Client: What surface of the target does this nanobody cover? The target is a gp53-like domain-containing protein from Pseudomonas fluorescens.

Target sequence: MAANGWRLDKATGLLEQWGSGFCGAESTSAAIDFPTPFAEVYNCFGNKVTPNNQDNDGNASGALAISATQYQLFNDSFTFGATIHWRALGKAPGY

Starting nanobody: EVQLVESGGGLVQAGGSLRLSCVASGITDEGGTNAWYRQPPGNERDWVATILEDPEFYADSVKGRFTVSRDNAKNTLYLQMNSLEPEDTATYYCWDLGHLIWGQGTLVTVSS

Structure prediction before any mutation:
């Protein structure tokens, strides 16, 4: 799978987009543009990649749509940055 | 090192057409240049059009008038602009998703 992906249902206008990015310890990323803007974002979420299933500190990490055009990654781990896999679902513009 | 250079802007009368080009030079890897944005004078940068491999997406204000396309052999993203209106006056920028960079912009002025 490429770093970014998408799936469009042309009949309904439902658009899913996904990707990944790095987010440092105790950080929120700068705003990042979706590969294409949504007309409306329904949901945006993310999960960090945990090597060898060793995420036992309970800290939150993920992704958040801050508008129909941009998202941010966040990672509350005090010690480690993480790669966040994100995806978003919403209405495609013009469909 | 990737650099994006937009060209094709200029002064055109309403109803006219222009074709913008955005040439990516340097490393030409996947993720490529895929979107056009524009910044009207004194305003924020607005999304215009995006091409993701197959599907094309357009802002409502340009749908039916503008067409985005890409020639991968030339590492060039195009924007064909037809039926131009004064409201289309802006500096047009291309966006490279793979490297998260912008071009320098090309000015389009549409007179009545």
């Amino acid at each position: 799978m490429a770093a970014n992906g998408w799936r469009l249902d042309k009949a309904t206008g439902l658009l899913e987009q996904w990707g990944s990015g790095f987010c440092g310890a105790e950080s929120t990323s700068a705003a990042i543009d979706f590969p294409t803007p949504f007309a409306e974002v329904y949901n945006c979420f993310g999960n960090k990649v945990t090597p060898n299933n060793q995420d036992n500190d309970g800290n939150a990490s993920g992704a958040l749509a801050i508008s129909a055009t941009q998202y941010q990654l966040f990672n509350d781990s005090f010690t480690f940055g993480a790669t966040i896999h994100w995806r978003a679902l919403g209405k495609a513009p013009g469909y | 090192e990737v650099q994006l250079v937009e060209s094709g802007g200029g002064l055109v009368q309403a109803g006219g057409s222009l074709r913008l080009s955005c040439v990516a030079s340097g490393i030409t890897d996947e993720g490529g240049t895929n979107a056009w944005y524009r910044q009207p004078p004194g305003n924020e940068r607005d999304w215009v059009a995006t091409i993701l491999e197959d599907p094309e997406f357009y802002a409502d204000s340009v749908k039916g008038r503008f067409t985005v396309s890409r020639d991968n052999a030339k590492n060039t993203l195009y924007l064909q602009m037809n039926s131009l209106e004064p409201e289309d006056t802006a500096t047009y920028y291309c966006w490279d998703l793979g490297h998260l960079i912008w071009g320098q912009g090309t000015l389009v002025t549409v007179s009545s």

Consultant: A largely nonpolar patch, formed by the target's strand residues Trp6, Leu8 and Leu15, the loop from Pro35 to Pro37, and the tail from Pro93 to Tyr95. The binder meets it mainly through CDR2, helped by CDR1, CDR3 and the framework. Numbering is sequential along each chain, not by an antibody scheme. All structures and outcomes here are computed, and none has been checked by experiment.

Client: The first trial makes P55V and E56T in CDR2. What happens?

Consultant: Predicted affinity rises, making this the incumbent, the best design so far. The binder's Pro55 lay against target Trp6 and Leu8; Val55 meets Leu8 and Lys10, while position 56 loses its backbone hydrogen bond to target Tyr95. The binder shifts, and its Glu53 gains a salt bridge with Lys10. That may help, but neither replacement can be credited alone.

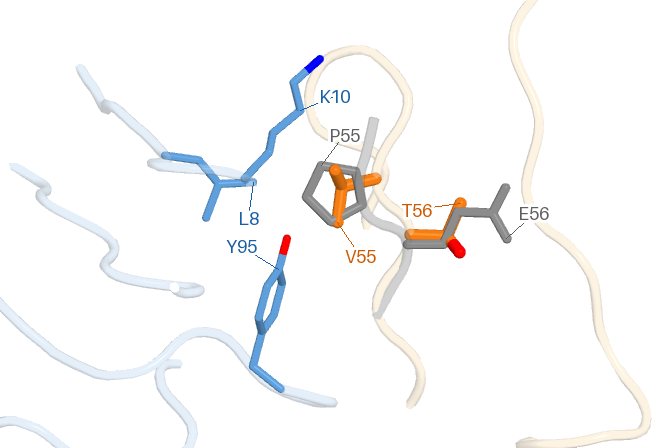
P55V and E56T beside target Leu8, Lys10 and Tyr95, with old side chains gray, new ones orange and target residues blue. Each close-up shows one of several predicted models, with close polar atoms joined by dashes; only those that persist from model to model count as bonds in the text.

Client: What about L52F with F57L?

Consultant: The pair is predicted to bind more weakly. The incumbent's Leu52 rests on target Trp6 and Leu8, and its Phe57 on Leu8, Ala92 and Pro93. The variant cannot be placed reliably, so I can only suggest that swapping aromatic and aliphatic shapes spoils the fit.

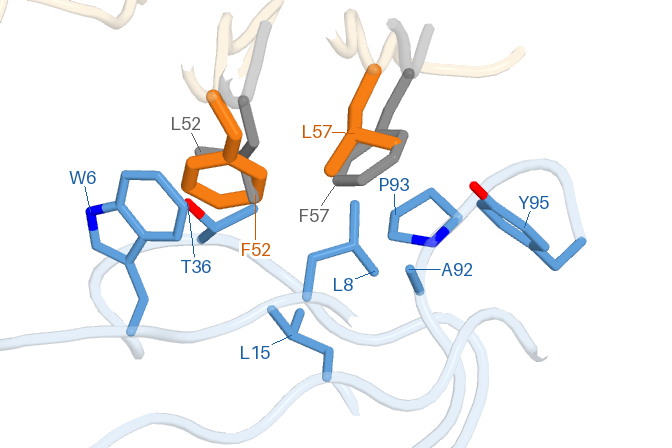
F57L and L52F with target Trp6, Leu8, Leu15, Thr36, Ala92, Pro93 and Tyr95.

Client: And L52I, with G98Y and L100E in CDR3?

Consultant: Predicted affinity falls sharply. Binder Gly98 only grazed target Ala2 and Asn4, while Leu100 lay against Asn4 and Pro35. Earlier branching at 52, bulk at 98 or charge at 100 could each interfere, but no dependable structure separates them.

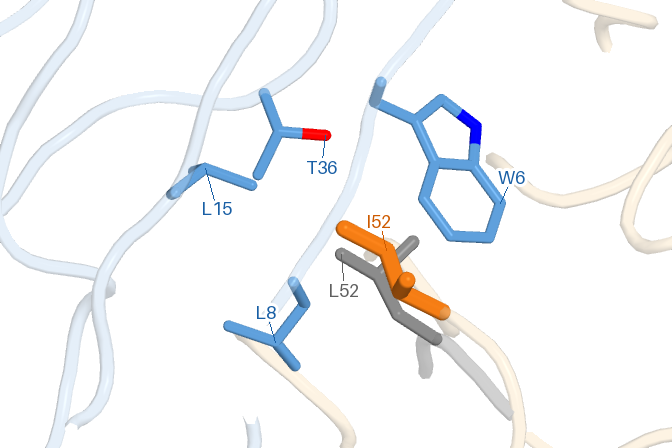
L52I near target Trp6, Leu8, Leu15 and Thr36.

Client: How do F57S and L100R fare?

Consultant: They are inferior by the score. Binder Arg100 keeps leucine's contacts with target Asn4 and Pro35, but Ser57 loses Leu8 and Ala92, retaining only Pro93. The binder shifts, and its Thr50 loses a hydrogen bond to target Thr36. Reduced nonpolar coverage at 57 is a plausible cause.

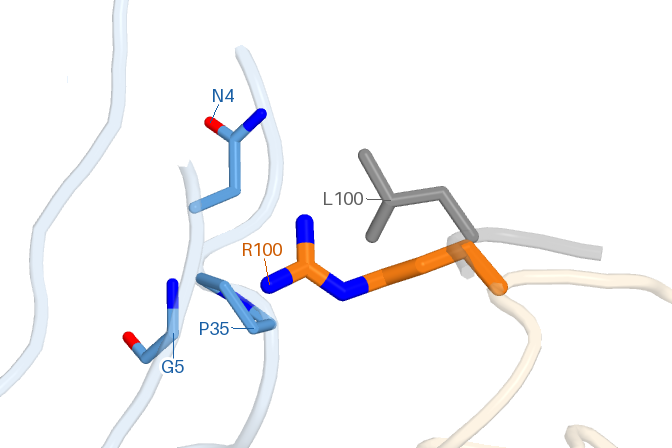
L100R beside target Asn4, Gly5 and Pro35.

Client: What do L52K and G98H do?

Consultant: This variant is predicted to bind far more weakly. Its placement is uncertain, but lysine would bring a charge to where binder Leu52 covers target Trp6 and Leu8, which is probably costly. Histidine's added bulk at 98 may also matter.

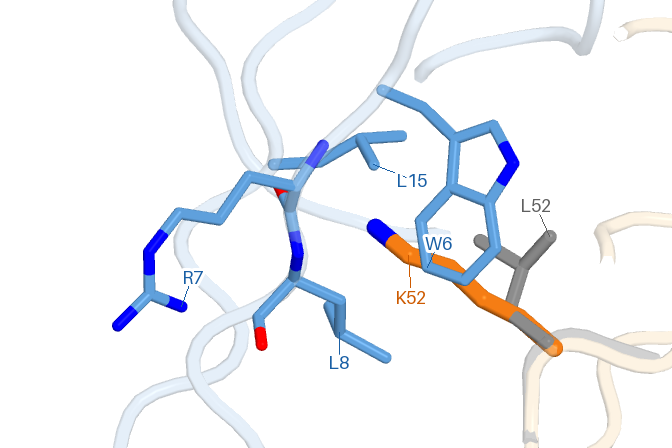
L52K, laid onto the earlier pose, with target Trp6, Arg7, Leu8 and Leu15.

Client: Suppose L52M, L97V and G98D go in together?

Consultant: The result is predicted to bind more tightly and becomes the incumbent. Binder Met52 keeps target Trp6 and exchanges Leu8 for Pro35 and Thr36. Val97 retains only Pro35, where leucine also reached Trp6 and Thr36, and Asp98 brushes Asn4. As the binder shifts, its Thr56 gains a backbone hydrogen bond to target Tyr95, and the salt bridges to Lys10 disappear. Flexible methionine may settle well between strand and loop, though the three replacements share the result.

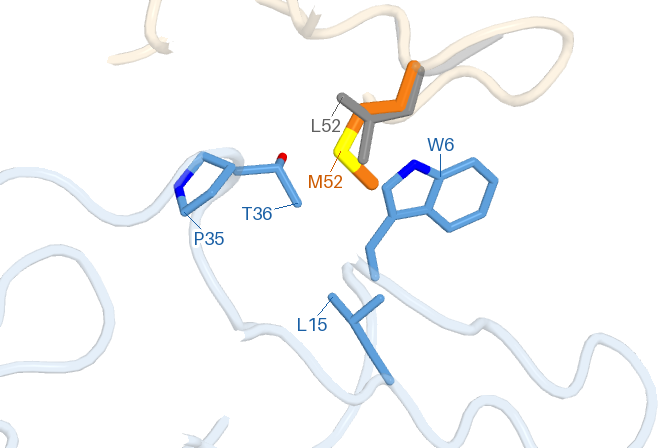
L52M with target Trp6, Leu15, Pro35 and Thr36.

Client: From there, what about M52F and V97I?

Consultant: Predicted affinity falls steeply. Binder Met52 and Val97 both touch target Pro35, so enlarging both might crowd it. With no trustworthy structure for the variant, that remains conjecture.

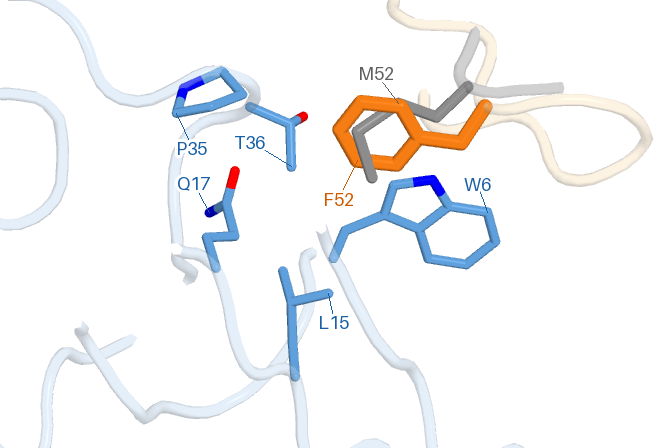
M52F near target Trp6, Leu15, Gln17, Pro35 and Thr36.

Client: And T33Y, T50R and V55E?

Consultant: That combination is far inferior by the score, and its position on the target is unresolved. Binder Thr33 grazed target Pro35, Thr50 hydrogen-bonded to Thr36, and Val55 leaned on Trp6. A larger ring and two new charges may be too much for this mostly nonpolar patch.

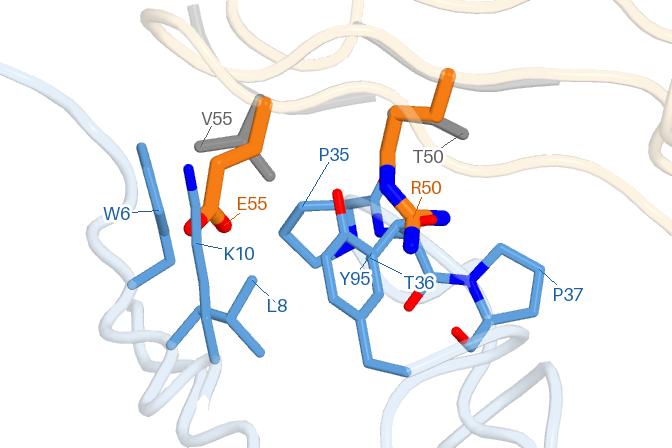
T50R and V55E, laid onto the earlier pose, with target Trp6, Leu8, Lys10, Pro35, Thr36, Pro37 and Tyr95.

Client: How does F57I with D98Q turn out?

Consultant: It is predicted to bind much more weakly. The incumbent's Phe57 spans target Leu8, Thr36, Ala92, Pro93 and Tyr95, whereas its Asp98 hardly meets Asn4. I suspect isoleucine cannot cover what the flat ring does, but the variant has no reliable placement to show it.

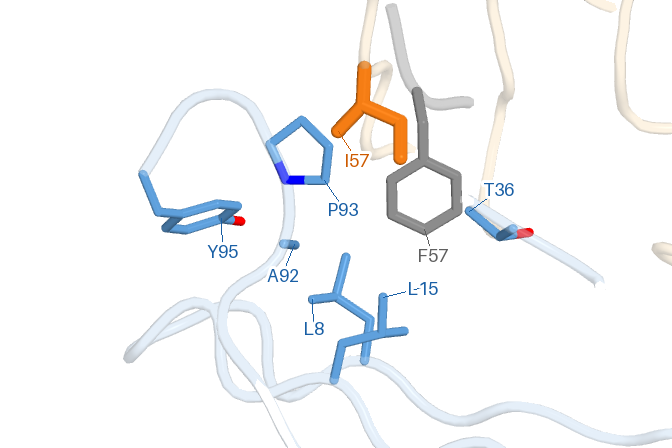
F57I among target Leu8, Leu15, Thr36, Ala92, Pro93 and Tyr95.

Client: What happens with T50V and V55P?

Consultant: There is a large fall in predicted affinity, and no clear binding arrangement emerges. Valine matches binder Thr50 in shape but lacks the hydroxyl, which probably costs the hydrogen bond to target Thr36. Restoring proline at 55, beside target Trp6, could contribute too.

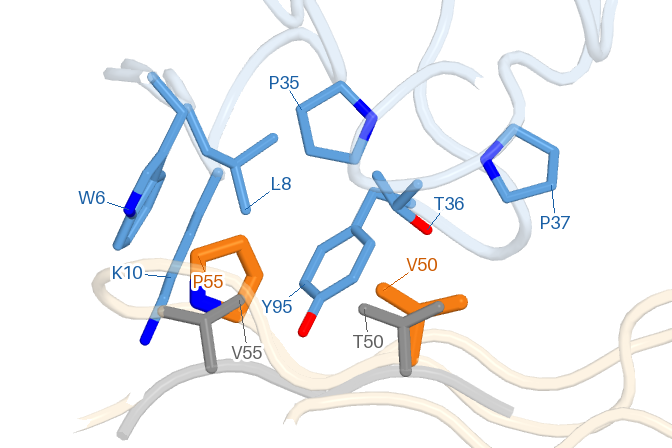
T50V and V55P, laid onto the earlier pose, with target Trp6, Leu8, Lys10, Pro35, Thr36, Pro37 and Tyr95.

Client: And F57L with Y58F?

Consultant: By the score, the pair is far inferior. Binder Leu57 keeps only target Thr36, giving up Leu8, Ala92, Pro93 and Tyr95, and the Thr56 backbone bond to Tyr95 goes too. Position 58 skims Pro93 either way, which suggests that the lost ring at 57 is the main problem.

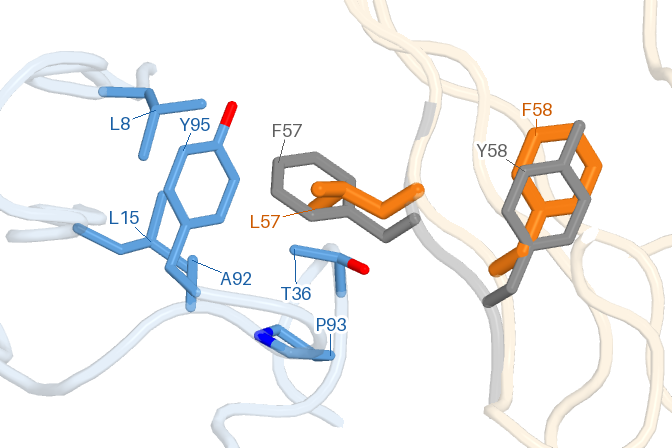
F57L and Y58F with target Leu8, Leu15, Thr36, Ala92, Pro93 and Tyr95.

Client: What about M52F alongside E53D?

Consultant: Predicted affinity falls. Binder Phe52 reaches target Trp6, Pro35 and Thr36 as methionine did, but the shorter Asp53 nearly loses glutamate's contact with Trp6. Binder Thr56 no longer bonds to target Tyr95, and Phe57 leaves Ala92, so CDR2 may sit less snugly.

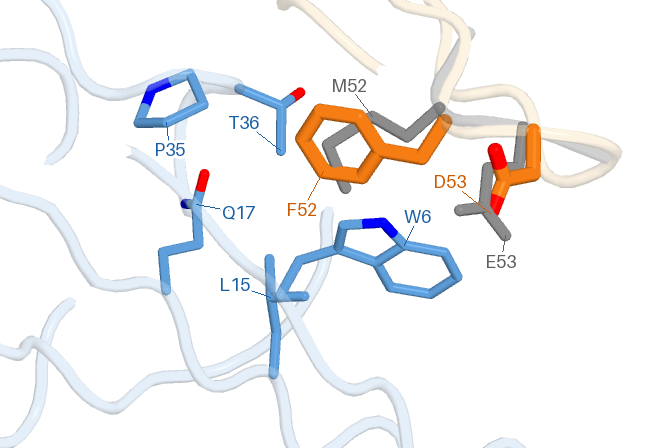
M52F and E53D with target Trp6, Leu15, Gln17, Pro35 and Thr36.

Client: How do E53V and V55W compare with the incumbent?

Consultant: They make a design predicted to bind far more weakly. Binder Glu53 and Val55 both lie against target Trp6. Shortening one and greatly enlarging the other may upset that fit, although the new arrangement is too uncertain to tell.

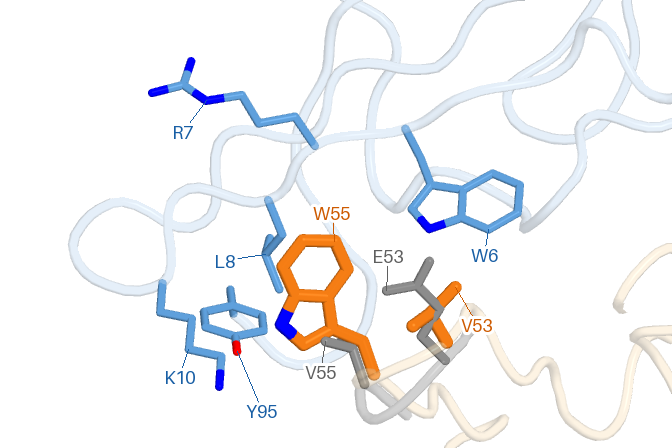
V55W and E53V near target Trp6, Arg7, Leu8, Lys10 and Tyr95.

Client: And N34L with M52R?

Consultant: Predicted affinity falls a long way. Binder position 34 has no lasting target contact before or after. Arg52 abandons methionine's site at target Trp6, Pro35 and Thr36; the binder docks differently, with the arginine bonding to the Gly94 backbone and lying against Tyr95. As with lysine, charge seems ill suited to the original site.

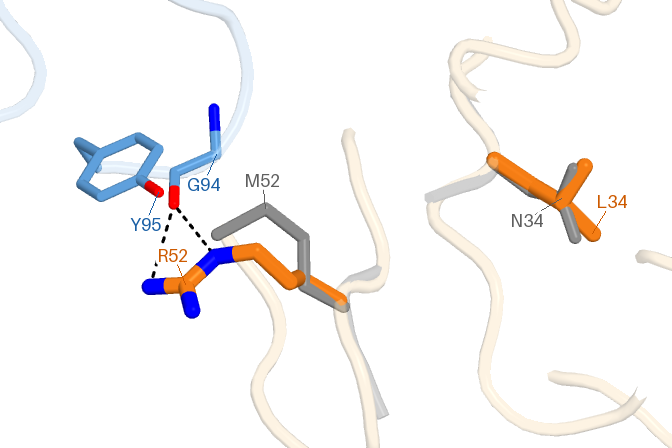
M52R and N34L, with the old binder laid onto the new pose, beside target Gly94 and Tyr95.

Client: What comes of T50S and V97I?

Consultant: The variant is much inferior by the score and cannot be positioned with confidence. Serine keeps binder Thr50's hydroxyl but drops a methyl that may brace against target Thr36, while Ile97 adds bulk beside Pro35. Either could be responsible.

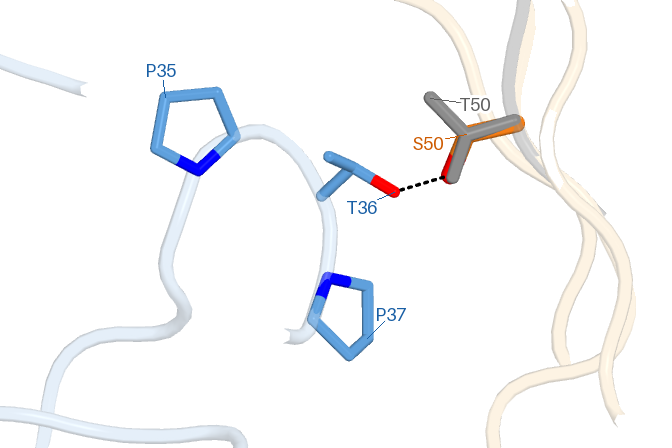
T50S beside target Pro35, Thr36 and Pro37.

Client: What about T33H and D98H?

Consultant: The design is predicted to bind much more weakly. Binder His33 loses threonine's faint contact with target Pro35, while His98 meets Asn4 more fully than aspartate did. These small contact changes do not explain so large a loss.

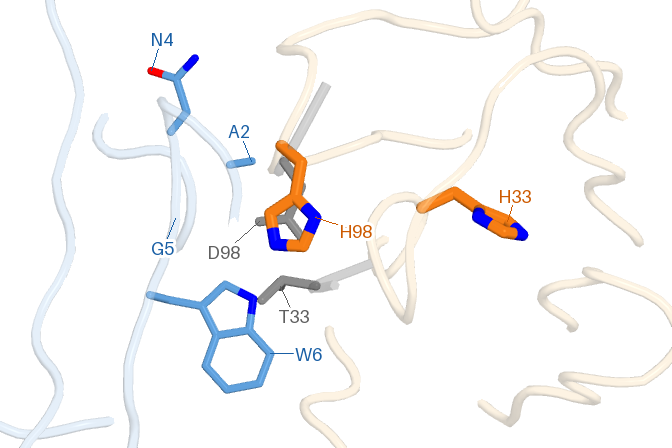
D98H and T33H with target Ala2, Asn4, Gly5 and Trp6.

Client: And T33D combined with M52F and V97I?

Consultant: Predicted affinity falls. Binder Asp33 grazes target Trp6 instead of Pro35, Phe52 keeps methionine's partners, and Ile97 holds Pro35 while adding a backbone hydrogen bond to Asn4. The loss is smaller than with M52F and V97I alone, so T33D seems to soften it, but the contacts do not explain why the incumbent stays ahead.

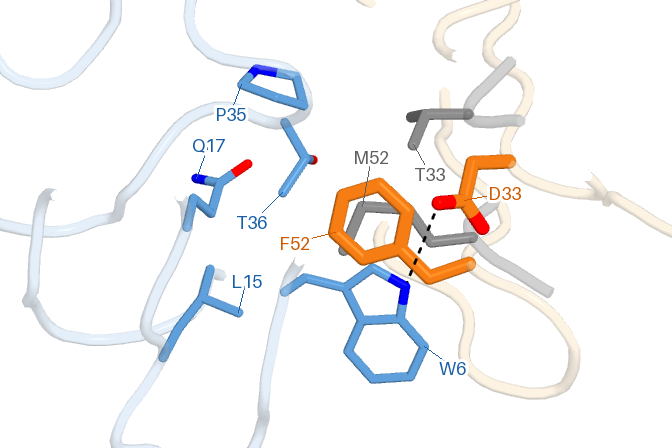
M52F and T33D with target Trp6, Leu15, Gln17, Pro35 and Thr36.

Client: What do D29I and T33I do in CDR1?

Consultant: Predicted affinity rises, giving a new incumbent. Binder Ile33 rests on both target Trp6 and Pro35, where threonine only brushed Pro35. Binder Phe57 adds target Leu15, and Asp98 now touches Ala3 and hydrogen-bonds to Asn4. Position 29 has no stable target contact either way, so nonpolar filling at 33 is the likelier cause, though it is not tested alone.

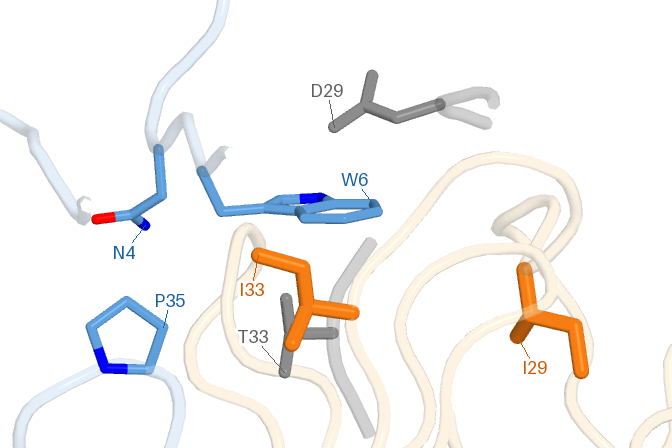
T33I and D29I with target Asn4, Trp6 and Pro35.

Client: Which design is best overall?

Consultant: That last one, carrying D29I, T33I, L52M, P55V, E56T, L97V and G98D. It is predicted to bind far more tightly than the start, with moderate confidence in its interface.

Final sequence: EVQLVESGGGLVQAGGSLRLSCVASGITIEGGINAWYRQPPGNERDWVATIMEDVTFYADSVKGRFTVSRDNAKNTLYLQMNSLEPEDTATYYCWDVDHLIWGQGTLVTVSS

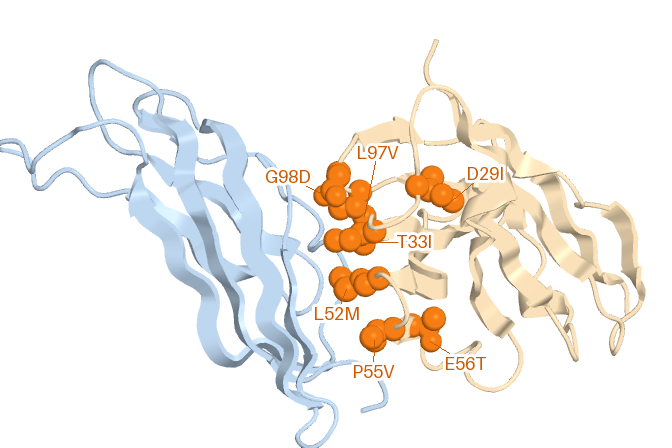
The final complex, target pale blue and binder pale orange, with side chains that differ from the start as orange spheres.

Client: So what does this target want from a binder?

Consultant: The predictions favor close nonpolar coverage of target Trp6 and Pro35: isoleucine at binder position 33 and flexible methionine at 52 touch both, with compact valines at 55 and 97 and Glu53 alongside. They favor an aromatic Phe57 spanning target Leu8, Leu15 and the tail, and Thr50 offering both hydroxyl and methyl to target Thr36. Binder Trp47 covers target Pro37 and Pro93, while hydrogen bonds secure the edges, from binder Asp98 to target Asn4, Thr56 to Tyr95 and Lys63 to Gly94.

Since replacements always came in groups, the cautions are inferences too. The predictions disfavor shrinking Phe57, replacing Thr50, putting a positive charge or an aromatic ring at 52, and adding bulk at 55 or 97.